# A nanobody against a mycobacterial MafI family immunity protein

The starting design is a nanobody (VHH) modelled against a MafI family immunity protein from an unclassified Mycobacterium. The target sequence may represent a single domain of that protein.

Target: MSLLERLAEMLRLFEGRVPERDIAIAREFLDVGEYGVALEQLTYALTEYEAVPLRTSERAELLDLAHTMGIERSVEQIGDCPPYSDEQ

Starting nanobody: QVQLQESGGGLVQAGGSLRLSCAASGSTSSVQYMDWDRQAPGKQRELVATIDKGGGTDYADSVKGRFTISRDNAKNTVYLQMNSLKPEDTAVYYCNAIEIRRGIGAINYWGQGTQVTVSS

This is the structural model for those sequences.
């Protein structure tokens, strides 16, 4: 899958779990091809308020995206998210 | 650079009303969103209300139907009308402006906060 498709799926998965304005901001950057910025906006939103719990599959995909694009701050923010309650 | 100044906080009895104001100054043309957040002692900061440049609004479930965010573009000022106040609304309320810059992302500017205290 392309970076576009992978990022679009992540934004869809986090609808309702982060503020909708943050999804809108990330989607606008995705739409203009600024994929690194789109990821940065999503991972910022994950820790902007109470840190969003992540499923194992969500954490793995976000980390792979961040490593693929070389975005160390996003790796840190993903690491600040707790595990989803049913998996810990 | 964007500067924000909140006002309108104070002490009010439960069931009462307050109107908060947030005056924005500086380079505001790229500001796309303005928020009210709040933080009670010992709790994490939470989003209360958002207004976008086109006037679209969104609210936390805990304040829907009681609080209204609005803006006056001529004054670069955003308001939070708070009705039917509850002791649980007691917090420092912060104004936040979100500037969108291509190549960079969202840049947040914060006011100093205004205390709202709701007594029972």
């Amino acid at each position: 899958m392309s970076l576009l498709e992978r990022l679009a799926e992540m934004l869809r998965l986090f609808e309702g779990r982060v503020p909708e304005r943050d999804i809108a901001i990330a989607r606008e950057f995705l739409d203009v091809g600024e994929y690194g910025v789109a990821l940065e906006q999503l991972t910022y939103a994950l820790t902007e308020y109470e840190a969003v719990p992540l499923r194992t599959s969500e954490r793995a995909e976000l980390l792979d995206l961040a490593h693929t694009m070389g975005i160390e701050r996003s790796v840190e923010q993903i690491g600040d998210c707790p595990p989803y309650s049913d998996e810990q | 650079q964007v500067q924000l100044q909140e006002s309108g906080g104070g002490l009010v009895q439960a069931g009462g009303s307050l109107r908060l104001s947030c005056a924005a100054s500086g380079s505001t043309s790229s500001v796309q969103y303005m928020d009210w957040d709040r933080q009670a002692p010992g709790k994490q900061r939470e989003l209360v209300a958002t207004i976008d440049k086109g006037g679209g609004t969104d609210y936390a479930d805990s304040v829907k139907g009681r609080f209204t965010i609005s803006r006056d573009n001529a004054k670069n000022t955003v308001y939070l009308q708070m009705n039917s106040l509850k002791p649980e609304d007691t917090a420092v309320y912060y104004c936040n402006a979100i500037e969108i810059r291509r190549g960079i992302g969202a840049i947040n500017y914060w006011g100093q906060g205004t205390q709202v205290t709701v007594s029972s």

All structures and binding changes described here are computed predictions, not measurements. Residues are numbered sequentially along each chain, without an antibody numbering scheme.

The nanobody sits against a largely helical surface. Its Y33, D35, T50 and I98 gather around target R21, with D35 forming a salt bridge. In CDR3, I100 rests on target I25 and F29, and A106 on I25, while R102 and the backbone of G103 engage target E34. The framework also takes part: D37, R45 and L47 meet target Y49, and Q44 lies against target E50.

Each mutant is built from the best design so far, called the parent, and compared with it.

## CDR3 and CDR1 along the target helices

According to the prediction, A to V at position 106 makes the binder much worse at holding the target. The CDR3 alanine rests on target I25, whereas valine lies against F29, and both R102 and G103 lose their polar links to target E34. A side chain that branches so near the backbone may displace the loop, spreading the cost beyond the substituted position.

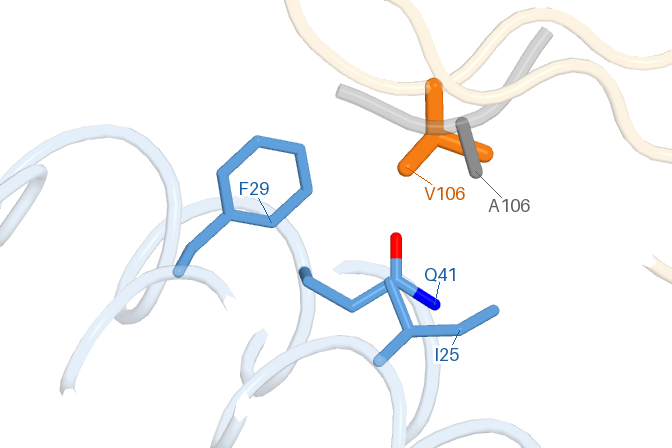
A to V at binder position 106, with the old side chain in gray, the new one in orange, and target I25, F29 and Q41 in blue. Only one of the repeated predictions is pictured each time, with dashes for its possible hydrogen bonds; a bond that most other predictions lack is treated as absent in the text.

D to L at position 35 sends predicted binding sharply down relative to the parent. The CDR1 aspartate pairs with target R21, and with leucine the model cannot place the binder reliably. Leucine has a similar shape but no charge, so it probably leaves the arginine enclosed without a counterion.

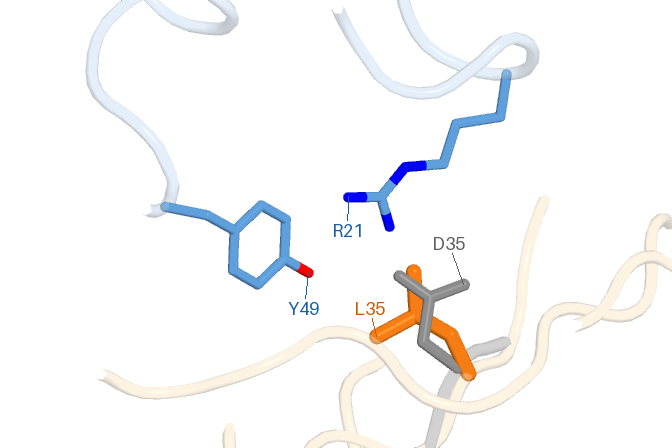
D to L at binder position 35, overlaid on the parent's pose, with target R21 and Y49.

The predicted effect of G to K at position 105 is unfavorable. Glycine only grazes target F29, V37 and Q41, and lysine makes no firmer contact. Elsewhere, binder L47 gains contact with target R21, but R102 loses its salt bridge to target E34, and framework Q44 and R45 lose their links to target E50 and E48. Such distant changes suggest that the whole nanobody shifts to accommodate the lysine.

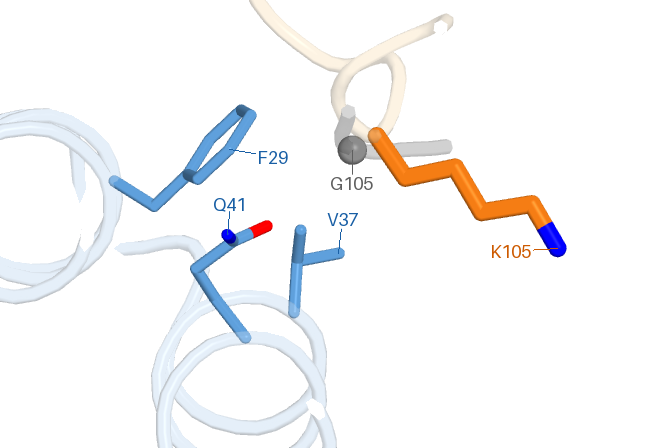
G to K at binder position 105, beside target F29, V37 and Q41.

For a mutant combining Y to Q at position 33, D to H at position 58 and G to W at position 105, the computed outcome is a large loss. No dependable binding arrangement emerges. The mutant removes an aromatic ring from target R21 and I25, alters a CDR2 residue near target E20 and adds bulk to CDR3, and these effects cannot be separated.

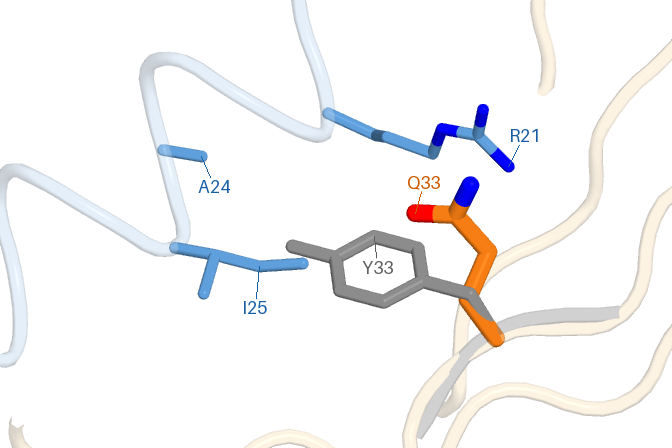
Y to Q at binder position 33, overlaid on the parent's pose, with target R21, A24 and I25.

In the presence of Y to E at position 33, D to Y at position 58 and A to I at position 106, predicted binding is greatly diminished. The nanobody adopts a different pose. Binder E33 hydrogen-bonds to target Y35 and the backbone of L3 and L4, binder Y58 lies against target L3, Y35 and M69, and binder I106 meets target L4 and E5. Plausible new contacts do not by themselves make a better interface.

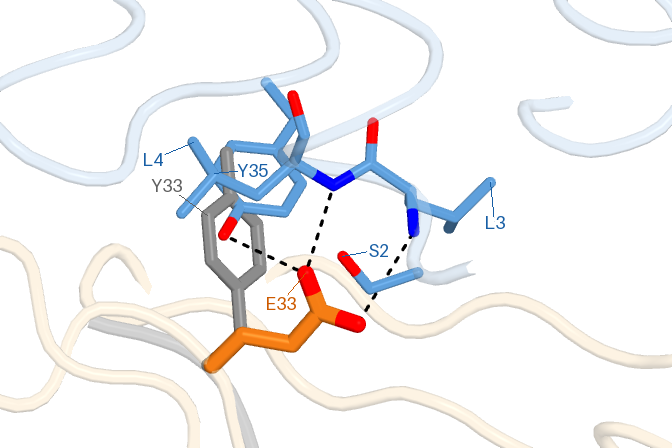
Y to E at binder position 33, with the parent overlaid on the mutant's pose, near target S2, L3, L4 and Y35.

## The flanks of the interface

When it comes to D to E at position 58, predicted binding gets better. The CDR2 aspartate scarcely reaches target E20. Glutamate, longer by a methylene group, lies against target P19 and E20 and hydrogen-bonds to the backbone of E20 and R21. The extra reach seems to outweigh the nearby negative charge of E20. This mutant becomes the parent.

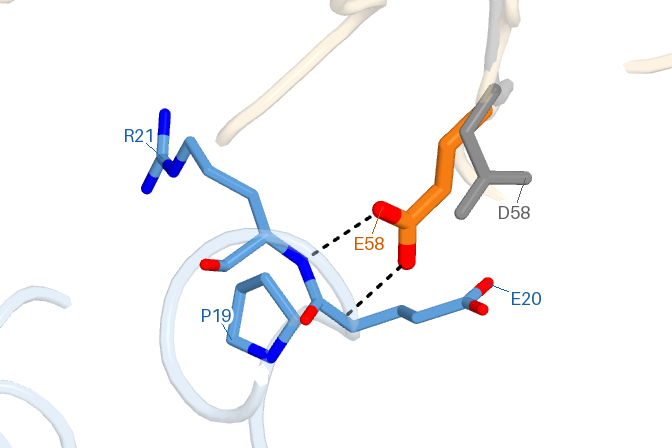
D to E at binder position 58, beside target P19, E20 and R21.

According to the model, N to L at position 108 leaves the binder far less able to hold the target. The CDR3 asparagine only brushes target Y44, yet the leucine mutant has no reliable pose. So light a contact does not explain the result, though asparagine may help to shape the loop.

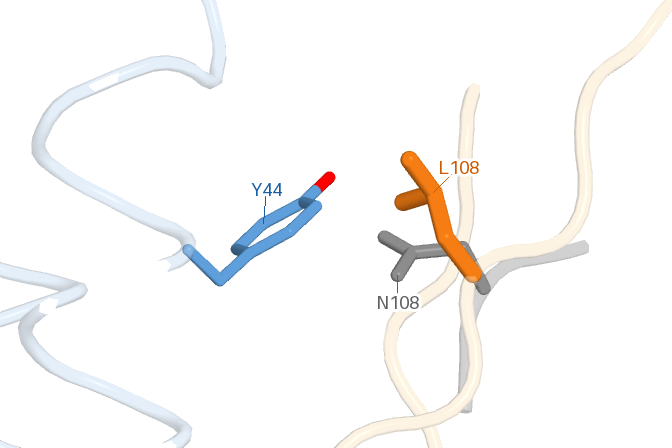
N to L at binder position 108, near target Y44.

With Y to D at position 33, E to I at position 58 and G to D at position 103, predicted binding falls steeply. The model settles on no convincing complex. The ring against target R21 and I25 is gone, isoleucine cannot make the glutamate's hydrogen bonds, and a new negative charge sits where the parent meets target E34. Any of these could contribute.

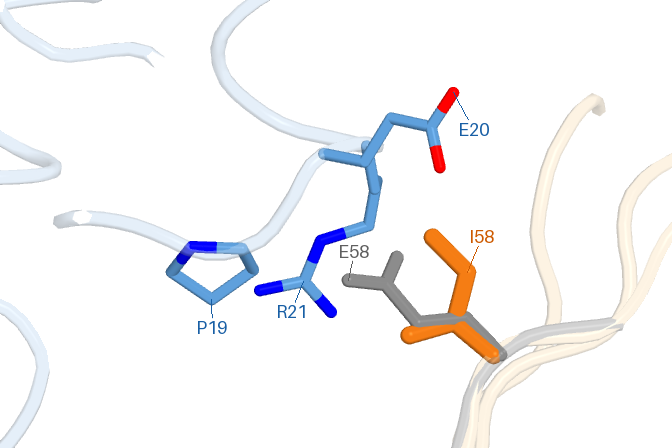
E to I at binder position 58, overlaid on the parent's pose, with target P19, E20 and R21.

## Around the target's glutamates

The computed effect of Q to R at position 32, M to T at position 34 and E to T at position 99 is favorable. Binder Q32 has no steady target contact, whereas R32 forms a salt bridge with target E28. Positions 34 and 99 make no lasting contact before or after. Binder E58 loses its hydrogen bond to the target R21 backbone, and D35 comes near the like charge of target E48.

The salt bridge is the most visible explanation, but removing a glutamate could also suit this acidic target, and no mutant isolates either effect. All three substitutions pass into the new parent.

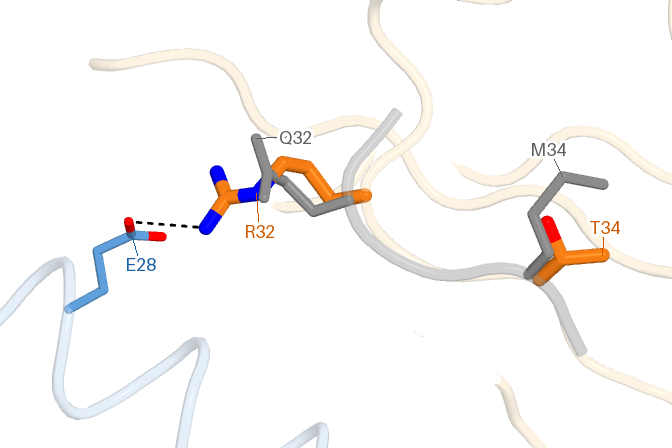
Q to R at binder position 32 and M to T at position 34, with target E28.

The predicted outcome for G to L at position 103, with this parent as the point of comparison, is a large loss. The glycine backbone hydrogen-bonds to target E34, while leucine loses that bond and only skims F29, E34 and V37. Binder R102 also comes away from target V32 and E34, and E58 from target P19. A nonpolar side chain seems to unseat the loop tip while offering the glutamate nothing in return.

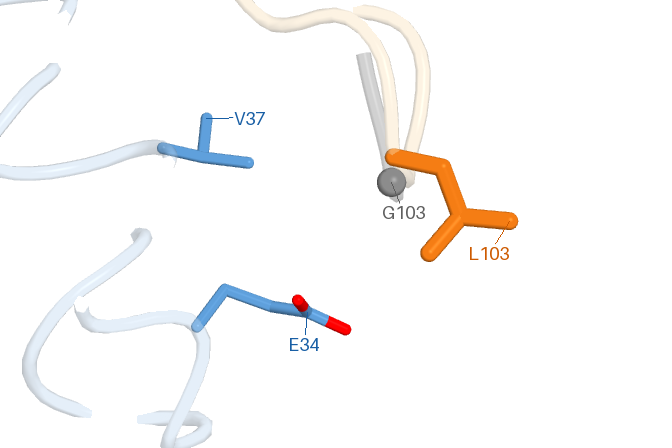
G to L at binder position 103, beside target E34 and V37.

In the presence of E to S at position 58, modelled binding appears unaffected. Serine gives up the contact with target P19 and the backbone hydrogen bond to E20, but it also removes the repulsion from E20, and binder D35 no longer sits close to target E48. These changes may cancel. The glutamate is evidently dispensable in this parent, although it is retained.

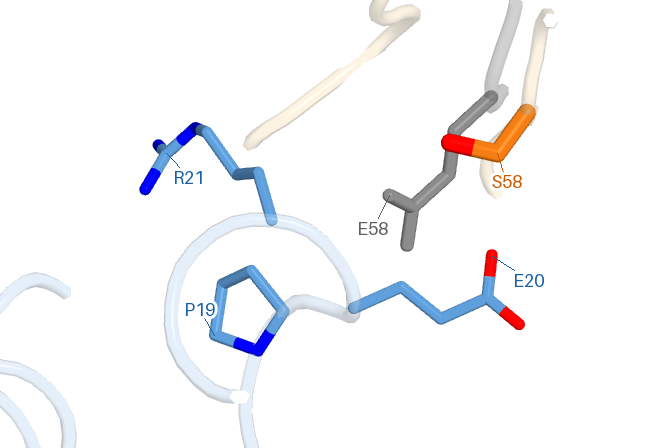
E to S at binder position 58, beside target P19, E20 and R21.

As for G to H at position 103, predicted binding stays about where it was. Histidine keeps the backbone hydrogen bond to target E34, lies against that residue and adds a side-chain hydrogen bond, while binder R102 loses contact with target V32. The position therefore has room for a side chain, and the contrast with leucine suggests that compatibility with E34 matters more than size. The parent keeps its glycine.

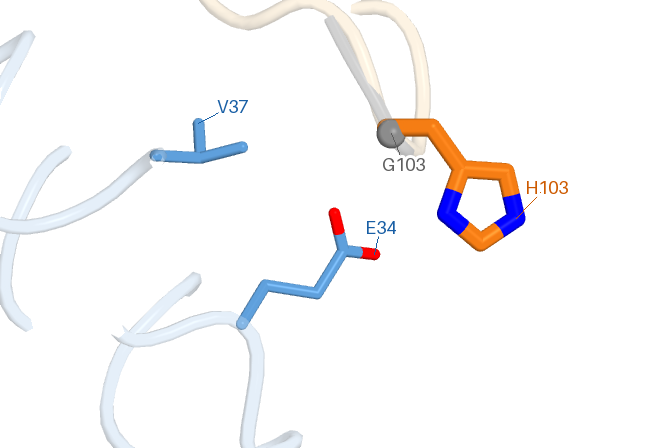
G to H at binder position 103, beside target E34 and V37.

According to the prediction, E to L at position 58, G to Y at position 103 and A to Y at position 106 together make the binder much worse at holding the target. Its placement becomes uncertain. The tyrosines may crowd CDR3 against target E34 and I25, and leucine cannot hydrogen-bond through its side chain near target E20, but the individual costs are unknown.

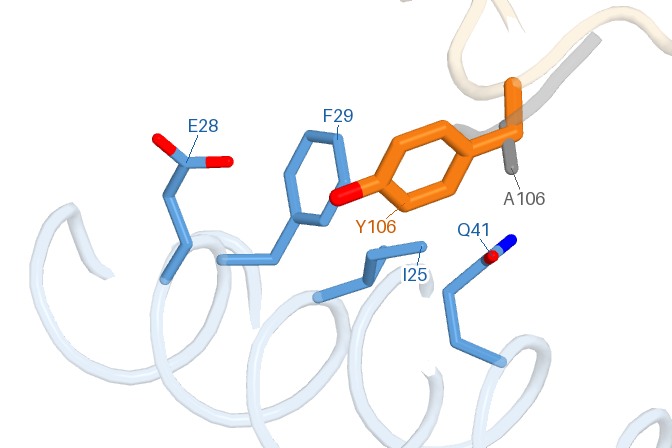
A to Y at binder position 106, overlaid on the parent's pose, with target I25, E28, F29 and Q41.

## The hydrophobic patch and the surroundings of R21

I to L at position 100 brings predicted binding up. Both isomers rest on target I25 and F29, and the only other change is that binder D35 no longer lies close to target E48. Leucine branches farther from the backbone and may fit the patch more comfortably, though the contacts alone do not settle the reason. This mutant becomes the parent.

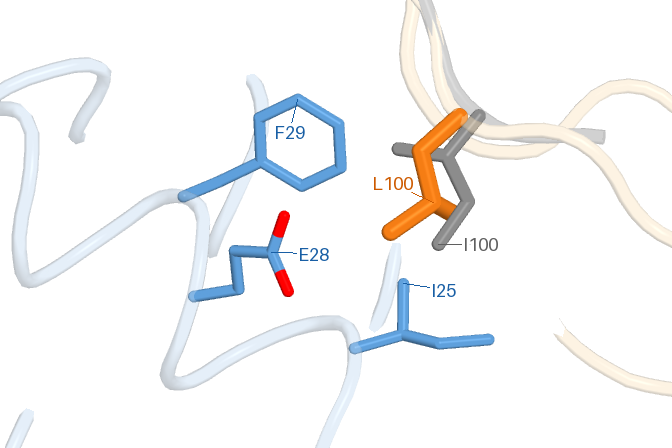
I to L at binder position 100, beside target I25, E28 and F29.

The modelled effect of T to S at position 50, G to K at position 103 and A to H at position 106 is essentially null. Serine largely withdraws from target R21, lysine loses the backbone hydrogen bond to target E34, and binder R102 leaves target V32 and E34. Binder E58 also sits near the like charge of target E20. Meanwhile, histidine moves from target I25 to Q41 and Y44, hydrogen-bonding to Q41, and binder N108 gains a hydrogen bond to target Y44.

The new contacts may offset the lost ones, so position 106 is not simply restricted to small residues. None of these substitutions is carried forward.

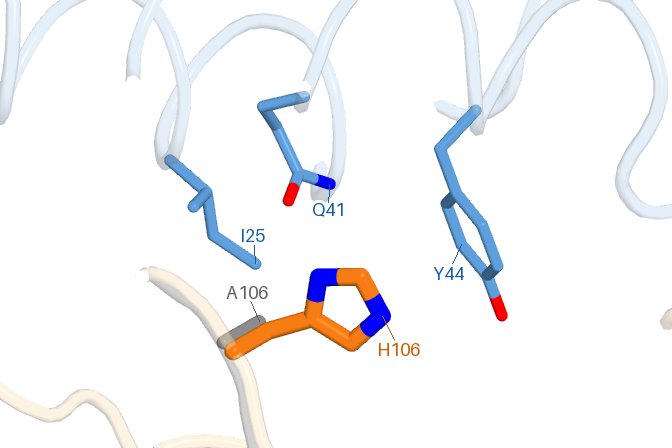
A to H at binder position 106, with target I25, Q41 and Y44.

The computed outcome for T to W at position 50 is a wash. The CDR2 threonine touches target R21, and tryptophan extends that contact to E20. There is apparently space for a large ring, but covering more of this charged surface brings no predicted benefit. Threonine stays.

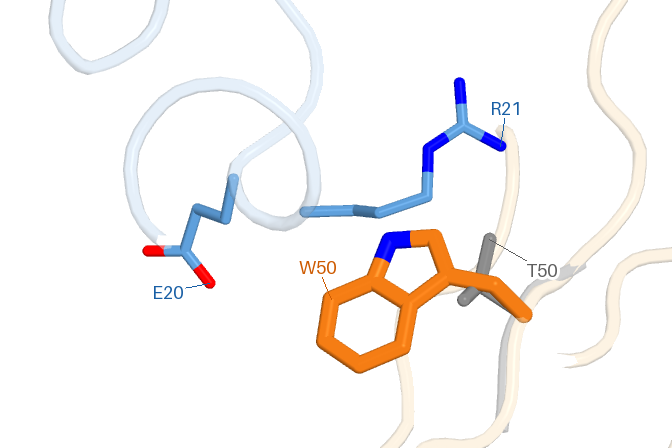
T to W at binder position 50, beside target E20 and R21.

In the presence of D to R at position 35, predicted binding is severely diminished. No reliable pose remains. The substitution puts a long, positive side chain where aspartate paired with target R21. Since neutral leucine also fares badly here, the lost salt bridge is the likely common cause, with repulsion a possible further cost.

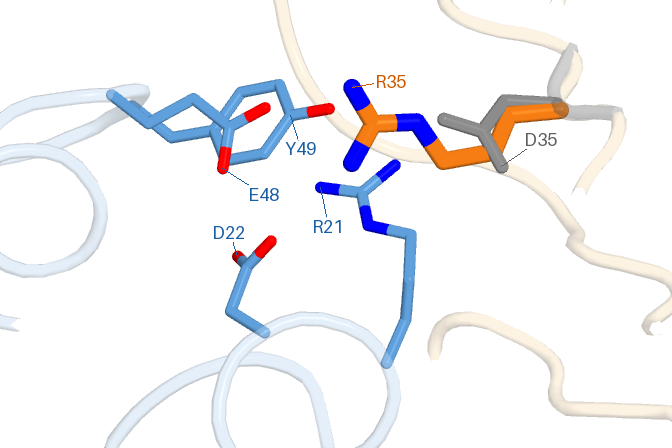
D to R at binder position 35, overlaid on the parent's pose, with target R21, D22, E48 and Y49.

When it comes to Y to T at position 33, predicted binding gets much worse. The model again finds no trustworthy placement. Tyrosine spans target R21 and I25, offering a broad face to both, and threonine is probably too short to do so. This single substitution isolates the tyrosine's importance and agrees with the losses in the combined mutants carrying Q, E or D here.

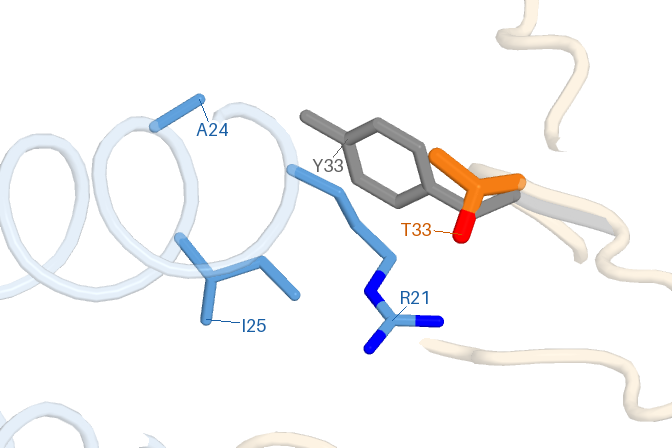
Y to T at binder position 33, overlaid on the parent's pose, with target R21, A24 and I25.

According to the prediction, I to V at position 104 makes the binder no better or worse at holding the target. Isoleucine grazes target V37, and valine grazes E34 and V37. This CDR3 side chain appears peripheral enough to spare a carbon. The parent is unchanged.

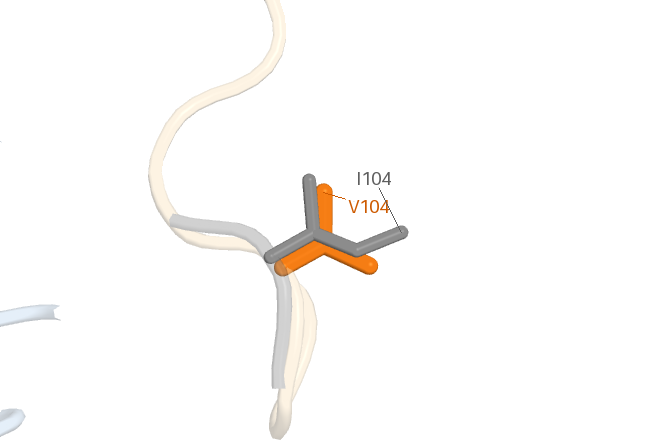
I to V at binder position 104, with no target residue near enough to be drawn.

## The assembled interface

The best design is the mutant that introduces I to L at position 100. It also carries Q to R at position 32, M to T at position 34, D to E at position 58 and E to T at position 99. Its modelled interface is confident, and its predicted binding is far better than that of the starting design.

Final nanobody: QVQLQESGGGLVQAGGSLRLSCAASGSTSSVRYTDWDRQAPGKQRELVATIDKGGGTEYADSVKGRFTISRDNAKNTVYLQMNSLKPEDTAVYYCNAITLRRGIGAINYWGQGTQVTVSS

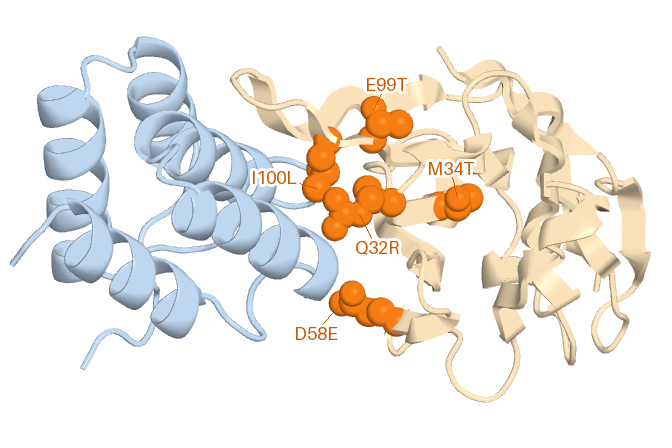
The final complex, with the target in pale blue, the binder in pale orange, and side chains that differ from the starting design as orange spheres.

## What the target asks of a binder

The predictions favor a binder organized around target R21, with aspartate at position 35 to pair with its charge and tyrosine at position 33 to cover it and I25. Next to these, the target's I25 and F29 suit a nonpolar residue at position 100, with leucine preferred to isoleucine. The binder's framework residues D37, R45 and L47 stay against target Y49, although no mutant tests them.

At the edges, the predictions favor arginine at position 32 opposite target E28, with the caveat that it arrives together with threonines at 34 and 99. Position 58 does better with glutamate than aspartate, though serine matches glutamate in a later parent. Position 103 accepts glycine or histidine, both of which keep the backbone hydrogen bond to target E34. Positions 50 and 104 allow some variation without predicted gain.

The predictions argue against removing the charge at position 35 or the ring at position 33. They also disfavor leucine at 103 or 108, lysine at 105 and valine at 106. Even CDR3 residues that hardly touch the target can matter, probably because they set how the loop lies against it.